Fitting a minibinder to an arginine-rich integrase surface

A surface crowded with arginines and histidines poses a chemical problem: a binder that covers these groups takes away their water and must offer partners in return, while also accommodating the nonpolar side chains beside them. The target here, an integrase family protein from Alphaproteobacteria, presented such a surface to a 91-residue minibinder. All structures, and all gains, losses and ties, were computed rather than measured.

Target sequence: MEIRADRSDLPADSGVLKTVKLVDLMIRYRAEVTPKKRGGKIEDSVLAQMLRDPICKLPLSQLGTTDFARYRDRRLACVAPTTLKRQLNPIQHMFEVAKRDWALPITNNPIKALRFSAKMRMRTRRLRPGELHRLLKATRLCRNRAIAQIIQFALATSMRRGEIADMQWKDLDLKRRLLTIPVTKNGHARTIPLSNDAVKALPRRCSIEGRVFSMTGNAIHLSWDRITERAGIDDLRFHDLRHEAISRFFELGLTIPEVATISGHRDATMLLRYAHATSSAVFKKLNRVAA

Starting binder sequence: MSDLKAYVNTDENGILSIIMPEQMEELLELLMSGETKPVNNLDDDILDVLEFAQFVLEEAFEKGVKNIIYEKKDGKLIIEISKEDFEKYFK

A model of the two together, with the target as the first chain:
């Protein structure tokens, strides 16, 4: 796309705004402006993510604050308001560059009028409808089928990937439905109860010794990457299964101390991020339990 | 070896401290930008701390906490909120 800068003192030709799309501005900005900035690699990644959104197909003549408000609302499911505001700074600057340096007849910057809600959620990636089914279906192509059990066990227990990989049969008391989890780097040793779903996810016991799951933490990671690709699922980490499990525990009505016992957080204040995602009432209760 | 630890501590005075190796600042910035494309093979221990740091910084910014400590010292990134600010903004 070629944009001419020869109309600074004349009435704007609004016809060009009917043909130039947001994607056209963003491609030019990524090529000409973003590389010249310190931290341009991070900015480029943010712009690349936005380019996948339908907003980028709109001609500038049809692009308004309402369209950016819809983009904002989609993004606020994933990021905090302050993060999104920073991610939109390049877009705001892009419109100023387009006006100033590319001589486009832009009279309003649609980002400038955009409002952010005062009450915002911390980013927590939850499983979307159908995603668990697609993940489990994708595991059927894996050479090591333990990954399907591991996914289900993670969702039932909130355990860390390394904790699951290191589980030993000697630490499992199936009669009492208890699992002992030894000390980790940032977690403490704990004994947790196993739900029906957690027990169902366990493999058949073939030995009184050894690891419960025949997969290393790195093998779990590599399998996860393949499974999410096969399932067509973007933006979902194995760690997000831990977020899902913890969120489900709070939805069941467990208290912060009860969840901390299961999840292995050494400092229960780390669970405040889930109170912000599920209920401000939980946050208020935590603030009332002062010394 | 212990200098590579990432952890959260609330002390007896109510000071919330988030401590991590200085090199993890770039990872924190990636998370705060909403970027998940890089291979996310980070240990859950590390992600727990990074994501909590993101939460604290974003809440502190939204609520206008003025006295948050953000400093790099002795190879570590240190984020702290005083007892007074914690009680005022997070209770």
């Amino acid at each position: 796309m070629e944009i001419r800068a020869d109309r600074s003192d004349l009435p704007a030709d609004s016809g060009v705004l009917k043909t130039v799309k947001l994607v056209d501005l963003m491609i030019r900005y990524r090529a000409e402006v973003t590389p010249k900035k310190r931290g341009g690699k991070i900015e480029d990644s943010v712009l690349a993510q936005m380019l996948r959104d339908p907003i980028c197909k709109l001609p500038l003549s049809q692009l308004g604050t309402t369209d950016f408000a819809r983009y904002r609302d989609r993004r606020l499911a994933c990021v905090a308001p302050t993060t999104l505001k920073r991610q939109l700074n390049p877009i705001q600057h892009m419109f100023e560059v387009a006006k100033r340096d590319w001589a486009l007849p832009i009279t309003n910057n649609p980002i400038k009028a955009l409002r952010f809600s005062a009450k915002m959620r911390m980013r927590t990636r939850r499983l979307r409808p159908g995603e668990l089914h697609r993940l489990l279906k994708a595991t059927r192509l894996c050479r090591n089928r333990a990954i399907a059990q591991i996914i289900q066990f993670a969702l039932a227990t909130s355990m860390r990937r390394g904790e699951i990989a290191d589980m030993q049969w000697k630490d499992l008391d199936l009669k009492r439905r208890l699992l002992t989890i030894p000390v980790t780097k940032n977690g403490h040793a704990r004994t947790i109860p196993l739900s029906n779903d957690a027990v169902k996810a366990l493999p058949r016991r073939c030995s009184i010794e050894g690891r419960v799951f025949s997969m290393t933490g790195n093998a779990i990671h590599l399998s996860w990457d393949r499974i999410t690709e096969r399932a067509g699922i973007d933006d979902l980490r194995f760690h997000d299964l831990r977020h899902e499990a913890i969120s489900r525990f709070f939805e069941l009505g467990l208290t912060i101390p009860e969840v901390a016992t299961i999840s292995g957080h050494r400092d229960a204040t780390m669970l405040l991020r889930y109170a912000h995602a599920t209920s401000s009432a939980v946050f208020k209760k935590l603030n009332r339990v002062a010394a | 070896m212990s200098d590579l630890k990432a952890y959260v501590n609330t002390d007896e005075n109510g000071i919330l401290s988030i401590i991590m190796p200085e090199q993890m600042e770039e990872l924190l910035e990636l998370l705060m930008s909403g970027e998940t494309k890089p291979v996310n093979n980070l240990d859950d221990d590390i992600l727990d701390v990074l994501e909590f740091a993101q939460f604290v910084l974003e809440e502190a910014f939204e609520k206008g906490v003025k006295n948050i400590i953000y400093e790099k010292k002795d190879g570590k990134l240190i984020i702290e909120i005083s007892k007074e600010d914690f009680e005022k903004y997070f209770k």

At the start, the binder's third helix faced the target's R160, R237, H239, R242 and R273 with its acidic D44, D45, D48 and E51. Farther along, its F52 and F55 lay against the target's M270 and M122, respectively. Each trial made two replacements in the parent, the best design up to that point. Replacements always refer to the binder.

In trial 1, as a result of E35G and N40D, predicted affinity was neither gained nor lost. Position 35, in a loop, had no lasting contact with either side chain. D40, in the second helix, rested against the target's R237 as N40 had. The binder moved somewhat, but the new charge formed no salt bridge, and the parent was kept.

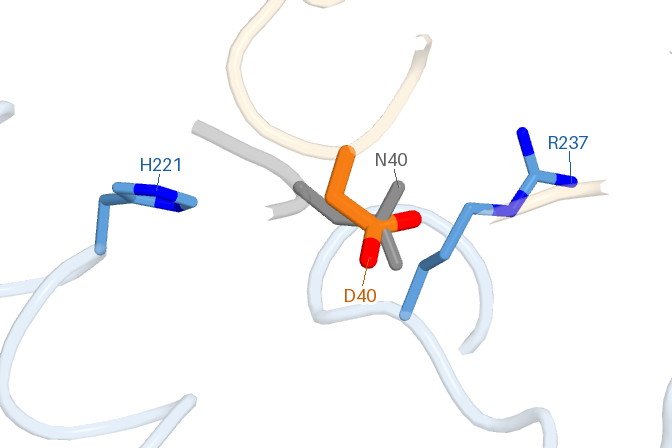
N40D near the target's H221 and R237, with the old side chain gray, the new one orange and target residues blue. The close-ups each come from a single predicted structure, whose polar contacts are dashed; only those that persist from model to model count as bonds in the text.

Once N41W and D44Y were made in trial 2, the binder was predicted to grip far more loosely than the parent. Its loop residue N41 had hydrogen-bonded to the target's R161, and D44 to the target's H239 and R161 backbone. The variant could not be placed reliably, so its contacts were unknown. Large rings plausibly fitted poorly where small polar groups had been, and the pair was dropped.

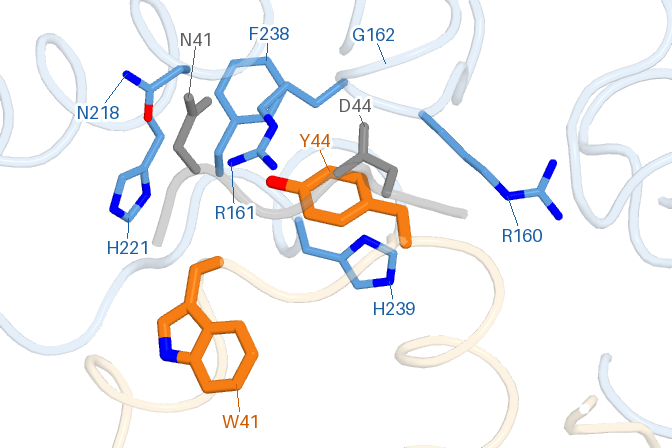
D44Y and N41W with target residues including R160, R161, H221 and H239.

Swapping in N41G and L42I in trial 3 left a weaker predicted binder, which was set aside. Glycine kept the backbone hydrogen bond to the target's R161 but lost the side-chain bond and the contact with H221. The binder's residue 42 only grazed R161 before and after, and its N40 left R237 as the complex rearranged. Losing the asparagine side chain seemed the likelier cost.

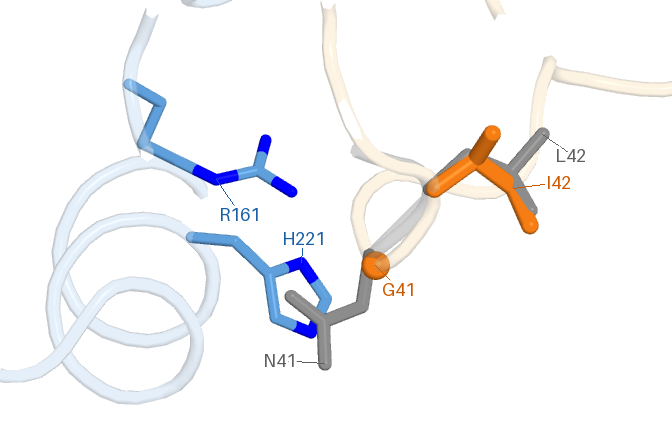
N41G and L42I beside the target's R161 and H221, with the old binder laid onto the new pose.

In trial 4, the model said V8M and D44H greatly weakened the interface, and neither was retained. V8, in the first strand, had touched the target's D267 and M270. No dependable complex emerged to show what either new residue did. Histidine, like tyrosine, took away a compact negative charge next to the target's R160, a possible common cause, although D44 was never changed alone.

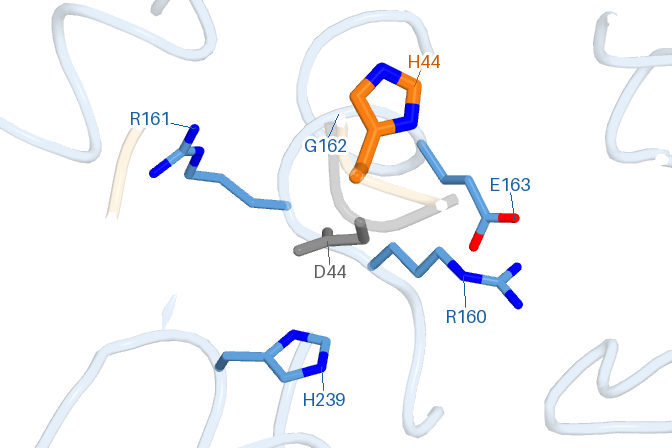
D44H beside the target's R160, R161 and H239.

For E58N and K91S in trial 5, the predicted verdict was strongly favorable, and this design became the parent. E58, in the third helix, had made no persistent contact, whereas N58 lay against the target's M120. The terminal residue 91 stayed clear of the target. The binder also settled differently, its E29 hydrogen-bonding to the target's T83 and its F61 meeting K85. A neutral residue may have been easier to bury beside methionine, but the two replacements were not separated.

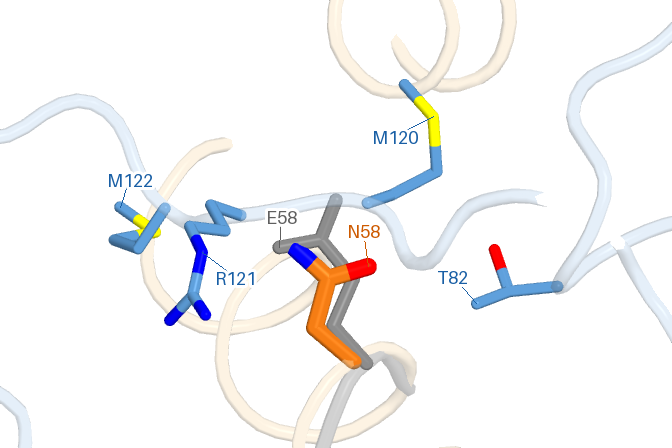
E58N near the target's M120, R121 and M122, with the old binder laid onto the new pose.

As a result of V39S and F55L in trial 6, much predicted affinity was lost, and the parent stood. Position 39, in the second helix, merely went from brushing the target's R237 to brushing H221. F55 had lain against the target's L272 and R273, while leucine reached M122 and R273. Despite new hydrogen bonds elsewhere, the repositioned binder lost its hold on the target's T83. A broad aromatic face may have suited this spot better than a branched chain.

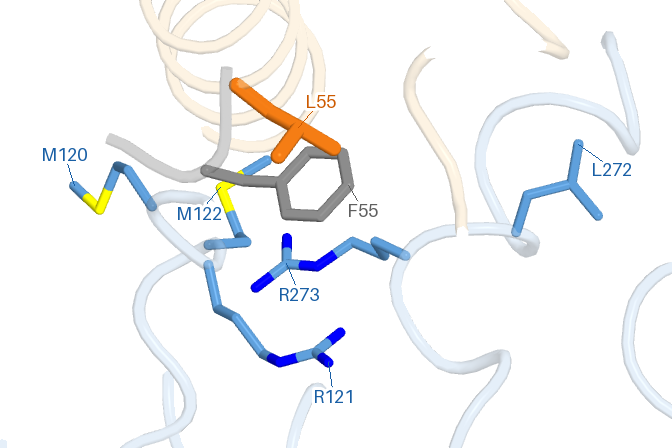
F55L among the target's M122, L272 and R273.

With D48N and F55E in place in trial 7, the expected grip was far looser, and both were discarded. D48 had formed salt bridges with the target's R160 and R242. Asparagine kept its size without its charge, while glutamate put a charge where the F55 ring had met the target's L272. Either could have been costly, and the modelled complex was too uncertain to say which.

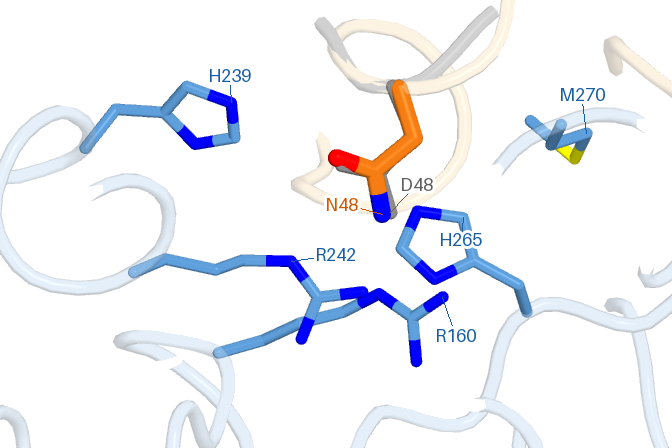
D48N near the target's R160, R242 and H265, with the variant laid onto the earlier design's pose.

Swapping in V49I and K72L in trial 8 gave a much weaker predicted binder, also rejected. Either residue at position 49, in the third helix, only skimmed the target's M270. K72, in the third strand, had touched the target's I42, but leucine did not. The binder also lost hydrogen bonds to T83 and R161, and its F61 left K85. The small local changes did not readily explain so large a decline.

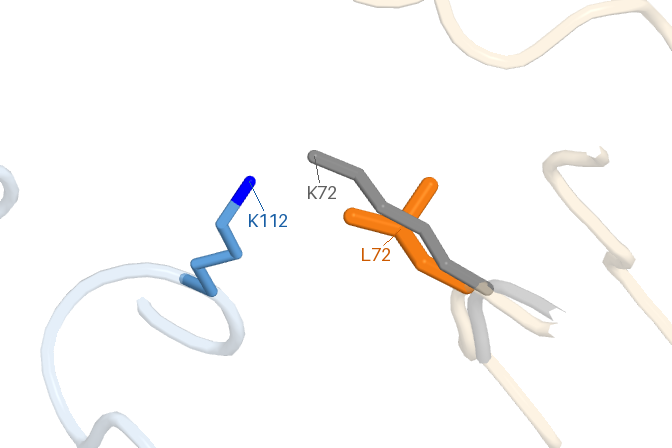
K72L and the target's K112, with the old binder laid onto the new pose.

In trial 9, the model indicated that E29V and N41L sharply weakened the interface, so the parent remained. E29, in the first helix, had hydrogen-bonded to the target's T83 and A80 backbone, and valine made no lasting contact. L41 still touched the target's H221 but lacked the asparagine's hydrogen bonds to it and to R161. Both replacements removed polar groups that had partners, which probably contributed.

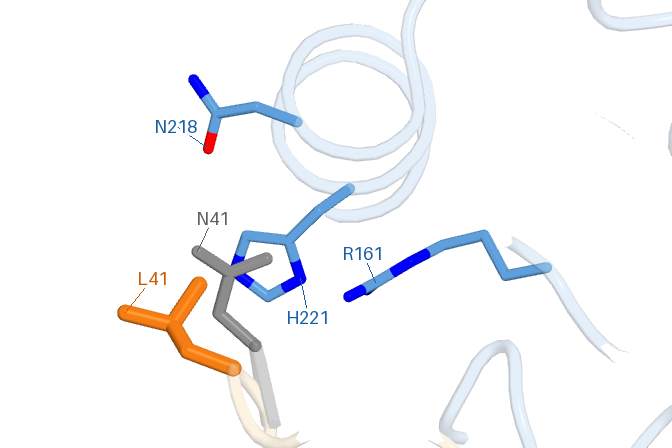
N41L beside the target's R161, N218 and H221.

For S33K and Y70E in trial 10, the computed verdict was favorable, and both passed into a new parent. S33, in the first helix, had scarcely reached the target's V79 and A80. The longer lysine lay along them and hydrogen-bonded to the C78 backbone. In the third strand, E70 traded tyrosine's contacts with the target's I42 and R86 for a salt bridge to R86. Either could have supplied the gain, which came even though the binder's N41 lost its bonds to R161.

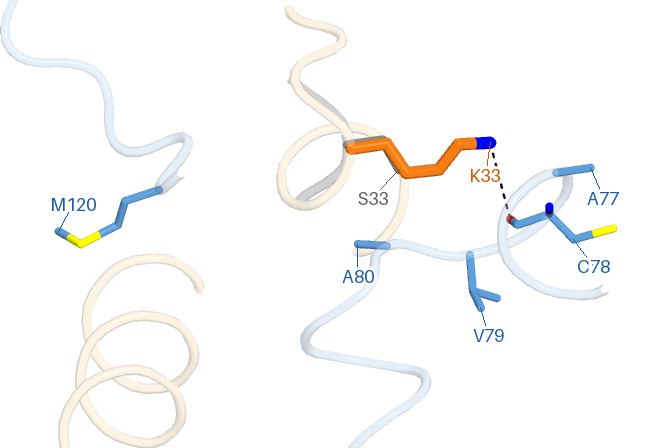
S33K beside the target's C78, V79 and A80.

As a result of L57H and E62D in trial 11, predicted affinity fell steeply, and neither was carried forward. Both lay in the third helix. Histidine touched the target's R86 as leucine had, and position 62 remained marginal. The binder shifted, however, and its E29 left the target's V79, A80 backbone and T83 packing for a salt bridge with R86. That exchange may have been a poor one, though the contacts did not reveal its cause.

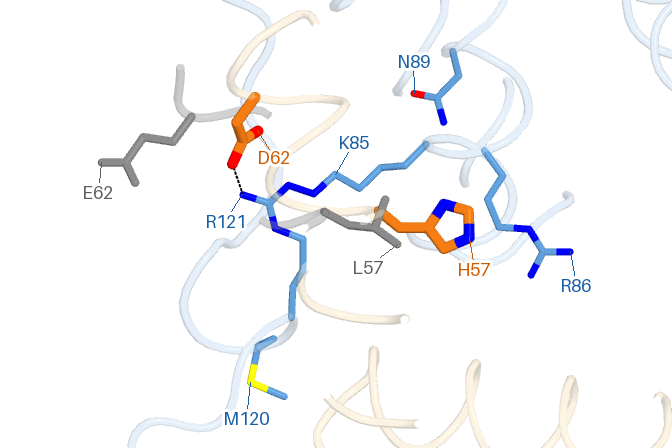
E62D and L57H near the target's K85, R86 and M120.

Once D48E and F86Y were made in trial 12, the modelled grip was looser, and the parent was kept. E48 preserved the salt bridges to the target's R160 and R242 and also touched H239. Y86, in the fourth helix, kept phenylalanine's contact with the target's L272 but lost T269. The longer acid or the added hydroxyl may have fitted less well, but the contacts offered little explanation.

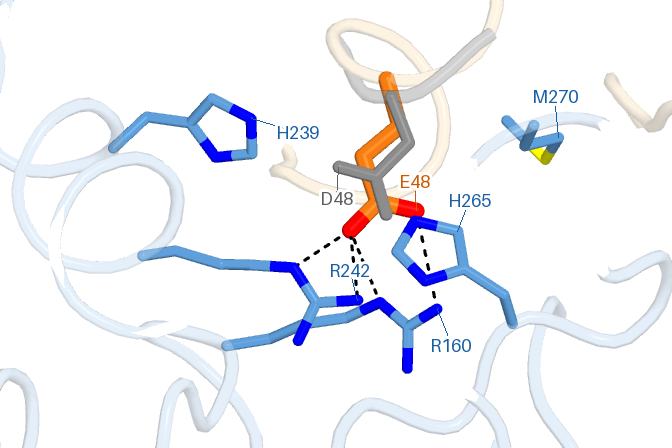
D48E among the target's R160, H239 and R242.

Swapping in D48Q and N58Y in trial 13 produced a weaker predicted binder that was not adopted. Q48 exchanged the salt bridges for hydrogen bonds to the target's R242 and H265. Y58 stayed against the target's M120 and bonded to its backbone, while the binder's Q54 lost its bond to the R121 backbone. Neutral hydrogen bonds were plausibly a poor substitute for charge pairing, although trial 12 suggested that length might matter too.

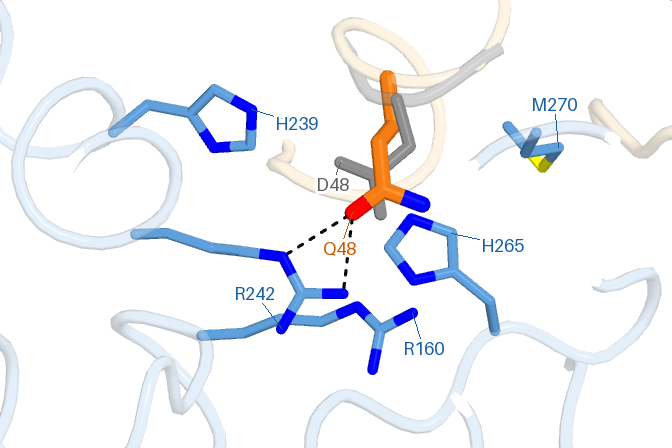
D48Q among the target's R160, R242 and H265.

In trial 14, the model said F55G and L77Y severely weakened the interface, and both were dropped. Glycine gave up the ring's contacts with the target's L272 and R273 and hardly reached M122. The binder's nearby Q54 and N58 lost their contacts too. Y77, in the fourth strand, met the target's I42 more fully than leucine had. Removing the ring was the likelier cause, consistent with the other variants at position 55.

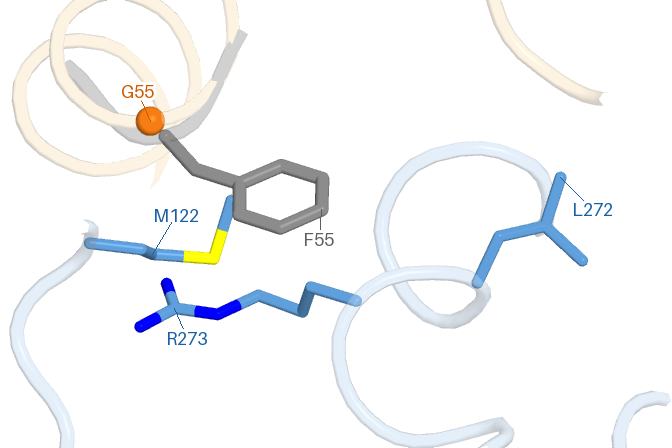
F55G beside the target's M122, L272 and R273.

For E29K and E70L in trial 15, the predicted verdict was strongly unfavorable, leaving the parent unchanged. K29 lost the glutamate's hydrogen bonds to the target's A80 and T83, and L70 lost the salt bridge to R86. As the binder moved, its K33 also lost its contacts with V79, A80 and the C78 backbone. Restored bonds between its N41 and the target's R161 evidently did not compensate.

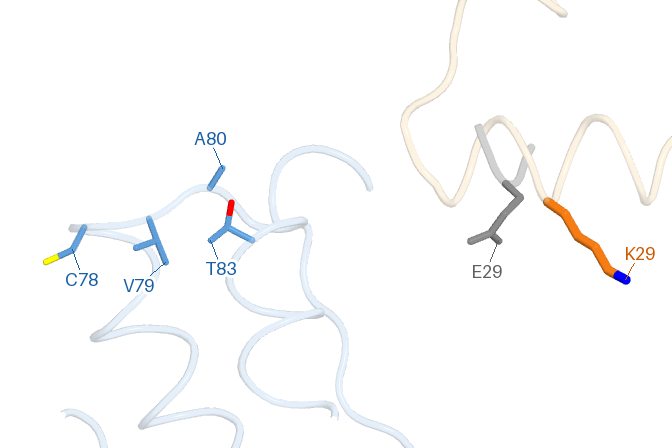
E29K beside the target's C78, V79, A80 and T83.

The best design overall came from trial 10. It carried S33K, E58N, Y70E and K91S, had a confidently modelled interface, and was predicted to bind far better than the start.

Final binder sequence: MSDLKAYVNTDENGILSIIMPEQMEELLELLMKGETKPVNNLDDDILDVLEFAQFVLNEAFEKGVKNIIEEKKDGKLIIEISKEDFEKYFS

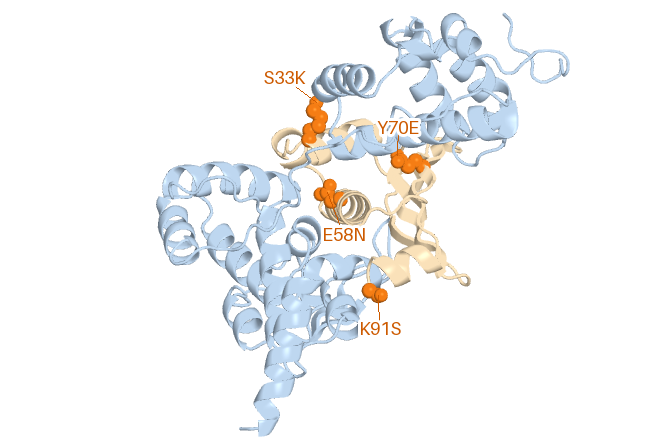
The final complex, with the target pale blue, the binder pale orange and side chains that differ from the start as orange spheres.

Because replacements came in pairs, preferences at single positions remained inferences. The predictions favored an acidic third helix, with aspartates at binder positions 44 and 48 facing the target's R160, H239 and R242, and the untested E51 bridging R237 and R273. Beside these, they favored phenylalanine at 55 against the target's M122, L272 and R273, and a neutral asparagine at 58 against M120. Around the edges, they favored the binder's N41 by H221, E29 and K33 along the target's C78 to T83 stretch, and E70 opposite R86. They argued against rings at position 44, a neutral or longer side chain at 48, loss of the ring at 55, and nonpolar substitutes for polar residues that already had partners.